Student: The target is 50S ribosomal protein L7 from Clostridiaceae: MSRFLSFLGITRKSGNAVLGYNKNEETLRTGRLHLLIVSKDAAQNTKEKFVKLAGEAGVPLIEDFTPYELGQALGMDEIAVVGIKDAKMAAKLLSIAGQGQENNK

The starting nanobody, numbered sequentially along its chain, is: QLQLVESGGGLVQPGGSLRLSCEASGFISDLKLMGWYRQAPGKQRELVAFIYNSGMLLYADSVKGRFTISRDNAKNTVYLQMNSLRPEDTAIYYCAASRYGSLSRLAYWGKGTPVTVSS

Tutor: Every structure and outcome here is a prediction, with no measured affinity behind it.

Student: What do S102I and R105Y do? Binder Ser102, in CDR3, touches target Leu61 and hydrogen-bonds to Glu63, while binder Arg105 lies against target Val51 and salt-bridges Glu63.

Tutor: This variant is expected to be a much weaker binder than the start, our reference. No reliable pose emerges. Losing both polar links to Glu63 may explain that, but neither substitution can be singled out.

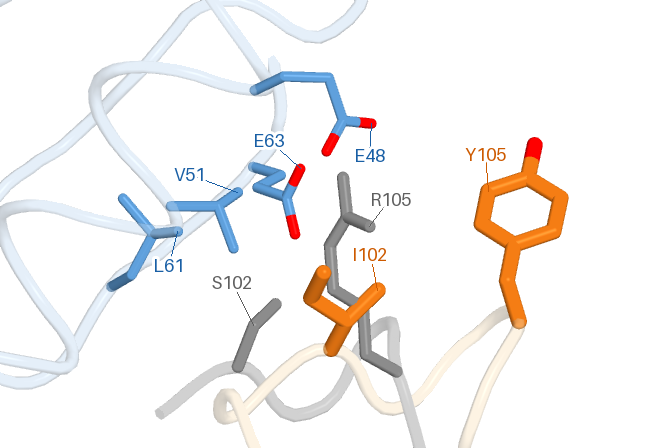
S102I and R105Y laid onto the earlier pose, with old side chains gray, new ones orange, and target Glu48, Val51, Leu61 and Glu63 blue. Each close-up shows one of several predicted models, with close polar atoms joined by dashes; a bond that most other predictions lack is treated as absent in the text.

Student: And N53S with G101A? Binder Asn53, in CDR2, grazes target Gly58, and Gly101, in CDR3, shares a backbone hydrogen bond with target Leu61.

Tutor: A stronger binder is expected, so this becomes the reference. Both contacts persist. Binder Ser54 now rests on Gly58, while framework Asp61 loses its packing against target Gln99. Alanine may steady the loop, though either substitution could be responsible.

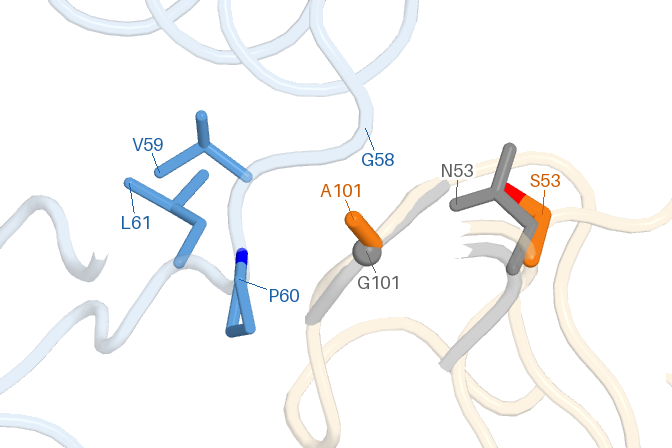
N53S and G101A beside target Gly58, Val59, Pro60 and Leu61.

Student: What about R105K, replacing the arginine that meets target Val51 and Glu63?

Tutor: Expect a far weaker binder, with no dependable pose. Lysine keeps the charge, so arginine's reach and broad hydrogen-bonding group probably matter.

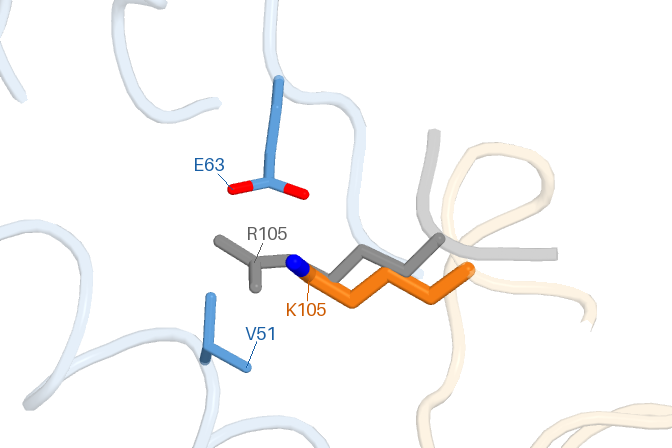
R105K near target Val51 and Glu63.

Student: How about S102I with S104Y? Binder Ser102 contacts target Leu61 and Glu63, while its neighbour Ser104 only brushes Glu63.

Tutor: The pair is expected to make a much weaker binder. Its placement is uncertain, so contacts cannot say which substitution is responsible.

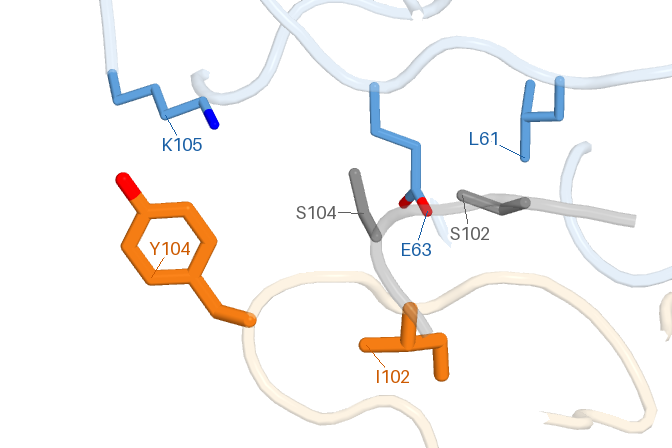
S102I and S104Y laid onto the earlier pose, with target Leu61, Glu63 and Lys105.

Student: Suppose S102I comes with Y52W. Binder Tyr52, in CDR2, rests on target Pro60 and Leu94.

Tutor: Predicted binding is about unchanged, and the reference stays. Trp52 keeps both contacts, and Ile102 meets target Val51, Leu61 and Glu63 without the hydrogen bond. Binder Ser54 gains a backbone-to-backbone bond with target Gly58, while binder Arg105 loses packing. Isoleucine is tolerable here, which casts suspicion on its earlier partners, unless tryptophan compensates.

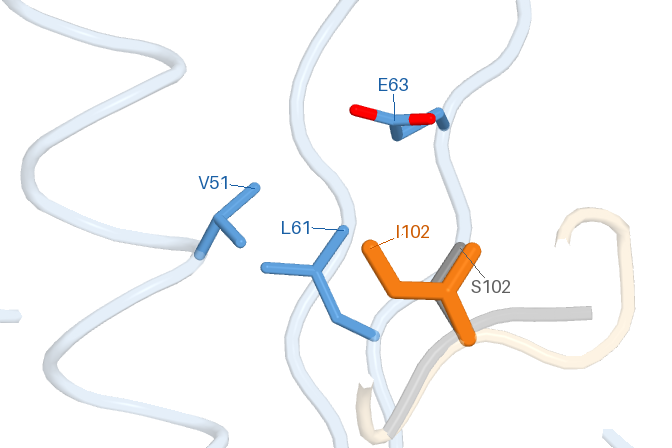
S102I among target Val51, Leu61 and Glu63.

Student: What does L58V do? Binder Leu58, in CDR2, lies against Leu94 and Ser95 on a target helix.

Tutor: It is expected to be a comparable binder and is not kept. Valine reaches both residues, so a shorter hydrophobic side chain seems sufficient.

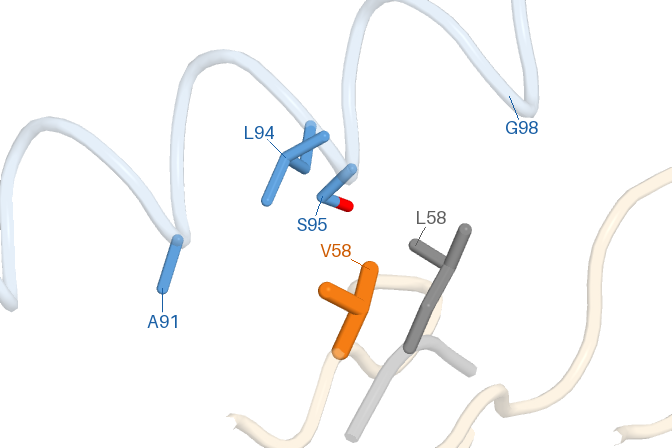
L58V beside target Ala91, Leu94, Ser95 and Gly98.

Student: And K32Q with Y100M? Lys32, in CDR1, touches target Gly55 and hydrogen-bonds to its backbone. Tyr100, in CDR3, leans on target Val51.

Tutor: This is expected to be a far weaker binder. Both new residues keep those contacts, but binder Ser54 loses its hold on target Gly58, and binder Arg105 its packing against target Glu63. The harm may be indirect, and cannot be assigned to either substitution.

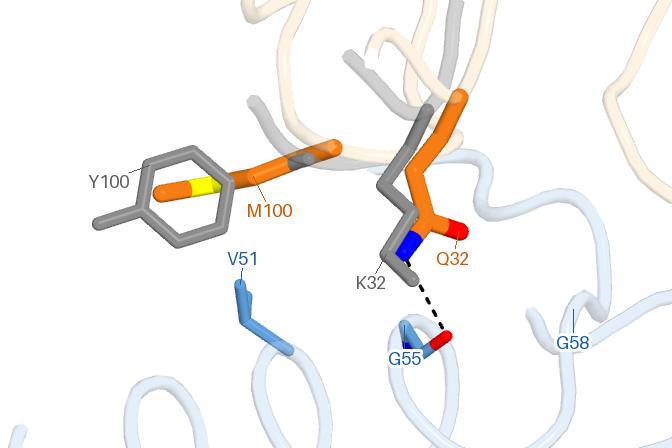
K32Q and Y100M with target Val51, Gly55 and Gly58.

Student: What of Y59N with S102R? Tyr59, in CDR2, skims target Ser95, and binder Ser102 meets target Leu61 and Glu63.

Tutor: The prediction is a much weaker binder without a trustworthy pose. Arginine might crowd this site despite the nearby negative charge, but Y59N could also contribute.

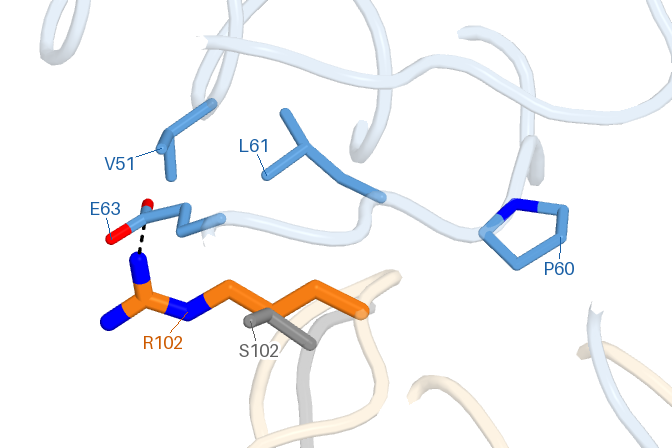
S102R near target Val51, Pro60, Leu61 and Glu63.

Student: What does R105Y do alone, at the salt bridge to target Glu63?

Tutor: It is expected to be a far weaker binder, and cannot be placed reliably. This substitution could account for the first variant's result. Neither tyrosine's bulk nor lysine's charge appears to replace arginine.

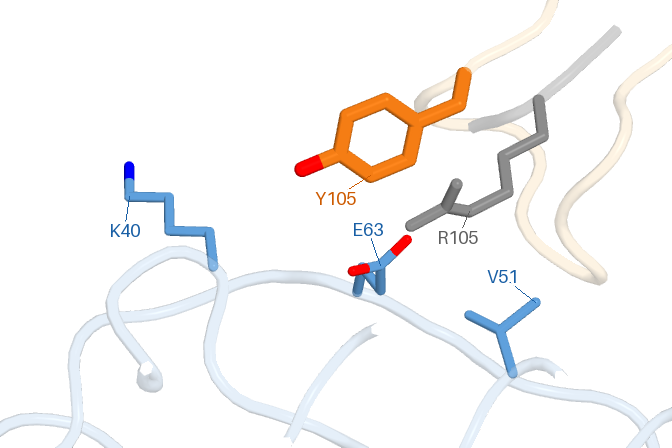
R105Y with target Lys40, Val51 and Glu63.

Student: And L58W, enlarging the side chain on target Leu94 and Ser95?

Tutor: Expected binding stays level, so leucine remains. The pose moves, with Trp58 against target Ala91 and Leu94. Binder Phe50 and Tyr52 gain contacts along target Gly58 to Pro60, while binder Ser54 and Met56 lose others. These changes may cancel.

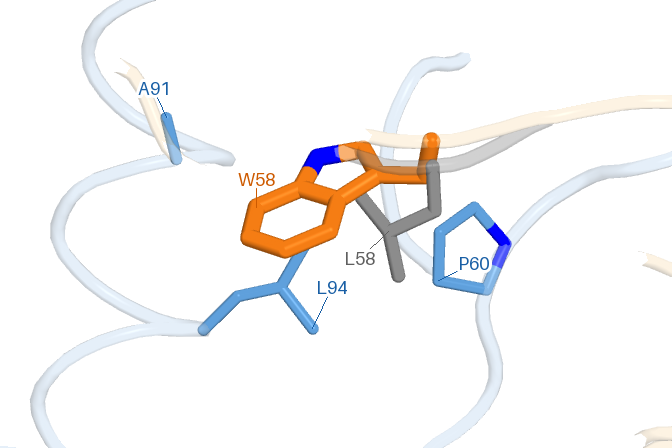
L58W with target Pro60, Ala91 and Leu94, the old binder laid onto the new pose.

Student: How about A101V? Binder Ala101 bonds through its backbone to target Leu61.

Tutor: A binder of similar strength is expected, and alanine stays. Valine keeps the bond and adds packing against target Ala54, Gly55, Val59 and Pro60. The contacts do not explain why this brings no gain.

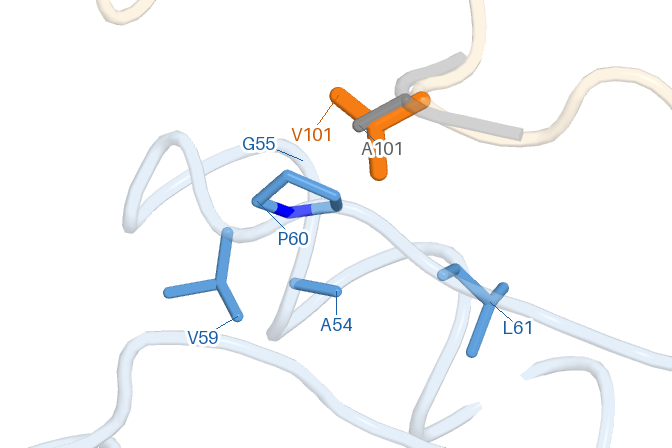
A101V among target Ala54, Gly55, Val59, Pro60 and Leu61.

Student: What about S54G? Ser54, in CDR2, rests on Gly58 in a target loop and hydrogen-bonds to its backbone.

Tutor: This variant is expected to be a much stronger binder and becomes the reference. Gly54 bonds backbone to backbone with Gly58, and binder Met56 trades target Leu94 for Ala91. With no side chain and more conformational freedom, glycine probably lets the two loops fit closely.

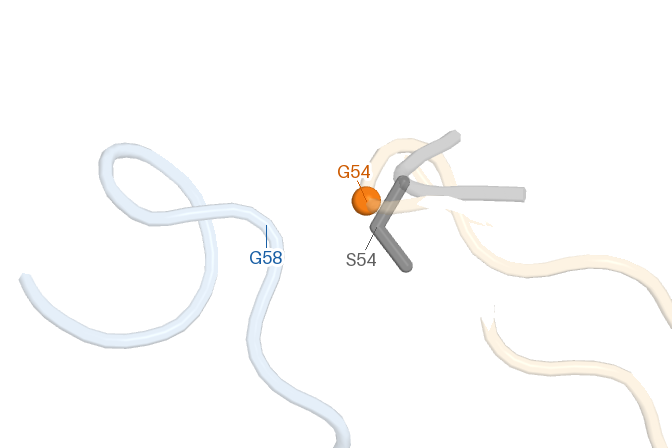
S54G beside target Gly58.

Student: From there, what does Y52L do, removing the ring on target Pro60 and Leu94?

Tutor: Predicted strength is much the same, so tyrosine stays. The binder repositions, with Leu52 against target Gly58, Val59 and Pro60. Binder Phe50 covers Pro60 and Leu94, and binder Leu47 bonds to target Gly98, perhaps offsetting lost contacts with target Ala91, Ser95 and Gln99.

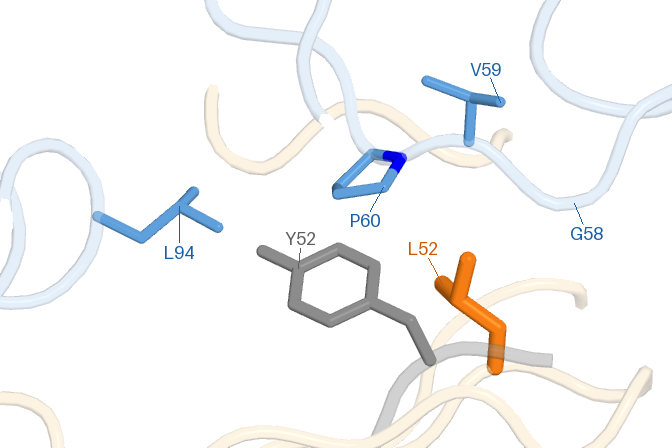
Y52L with target Gly58, Val59, Pro60 and Leu94.

Student: And Y52N, at that same Pro60 and Leu94 contact?

Tutor: A far weaker binder is expected. In a shifted pose, Asn52 hydrogen-bonds to the backbone of target Gly58 but leaves both hydrophobic partners. CDR3 gains bonds to the target backbone, yet apparently these cannot make up for a small polar residue facing a nonpolar patch.

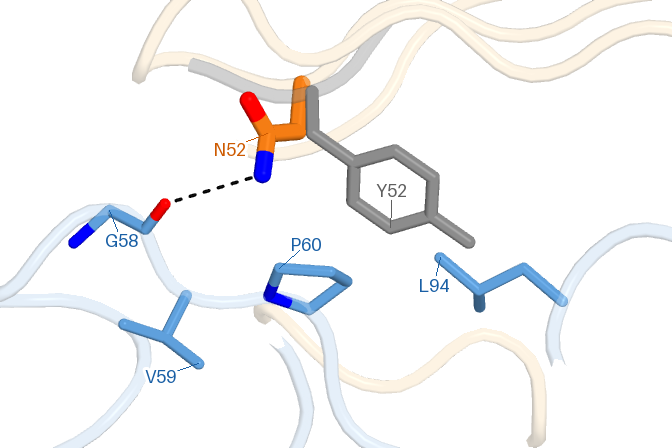
Y52N near target Gly58, Val59, Pro60 and Leu94.

Student: What if Y52E replaces that ring, alongside S53G? Binder Ser53 lightly contacts target Gly55 and Gly58.

Tutor: Expect a much weaker binder. The pose changes, Glu52 touches only Gly58, and Gly53 has no lasting contact. A charge probably suits the nonpolar patch poorly, although S53G may share the blame.

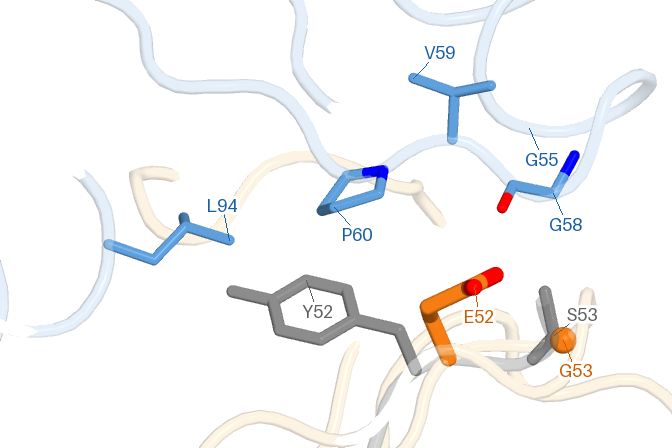
Y52E and S53G with target Gly55, Gly58, Val59, Pro60 and Leu94.

Student: How does L103I fare? Leu103, in CDR3, just brushes target Leu61, Gly98 and Gln101.

Tutor: It is expected to be a far weaker binder. Ile103 settles against Gln101 and binder Met56 regains target Leu94, but binder Tyr52 loses Leu94 and binder Arg105 its packing against target Glu63. Branching nearer the backbone may distort the loop.

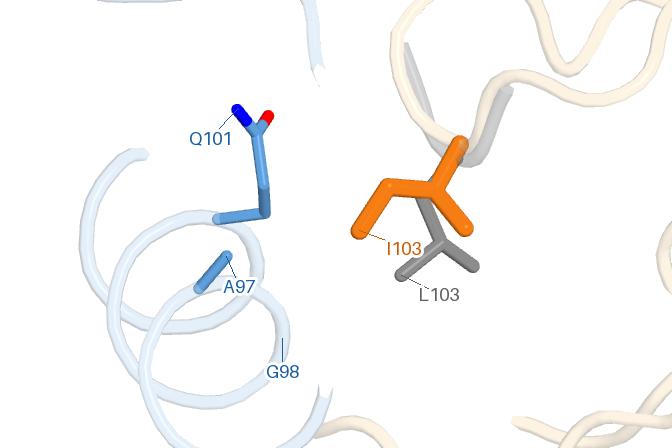
L103I beside target Ala97, Gly98 and Gln101.

Student: And K32H with S53N? Binder Lys32 rests on target Gly55, while binder Ser53 grazes target Gly55 and Gly58.

Tutor: Together they are expected to give a weaker binder. His32 keeps the packing and hydrogen-bonds to the Gly55 backbone, while Asn53 brushes only Gly55. These contacts offer no clear explanation.

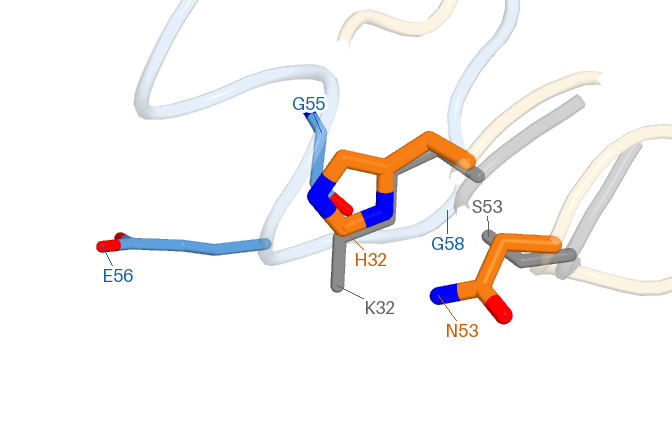
K32H and S53N near target Gly55, Glu56 and Gly58.

Student: Which design is best overall?

Tutor: The one carrying N53S, S54G and G101A, which has a confidently modelled interface and is expected to be a much stronger binder than the start: QLQLVESGGGLVQPGGSLRLSCEASGFISDLKLMGWYRQAPGKQRELVAFIYSGGMLLYADSVKGRFTISRDNAKNTVYLQMNSLRPEDTAIYYCAASRYASLSRLAYWGKGTPVTVSS

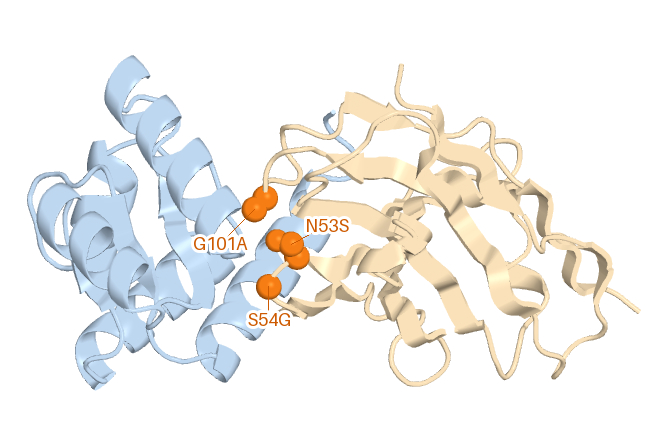
The final complex, with the target pale blue, the binder pale orange and side chains that differ from the start as orange spheres.

Student: What does this target want from a binder?

Tutor: The predictions favor backbone pairing, from binder Gly54 to target Gly58 and from binder Ala101 to target Leu61. Glycine at 54 gives the clearest gain, while 101 also accepts valine.

They favor large hydrophobic or aromatic residues at binder position 52, by target Pro60, and hydrophobic ones of varied size at 58, by target Leu94. Binder Met56 covers target His34, Pro60 and Ala91. Around target Val51 and Glu63, they favor keeping binder Arg105, with Tyr100 and Ser102 alongside.

In the binder, they argue against lysine or tyrosine at 105, small polar or probably acidic residues at 52, and isoleucine at 103. Even a conservative substitution can cost much predicted affinity, and extra contacts need not add any.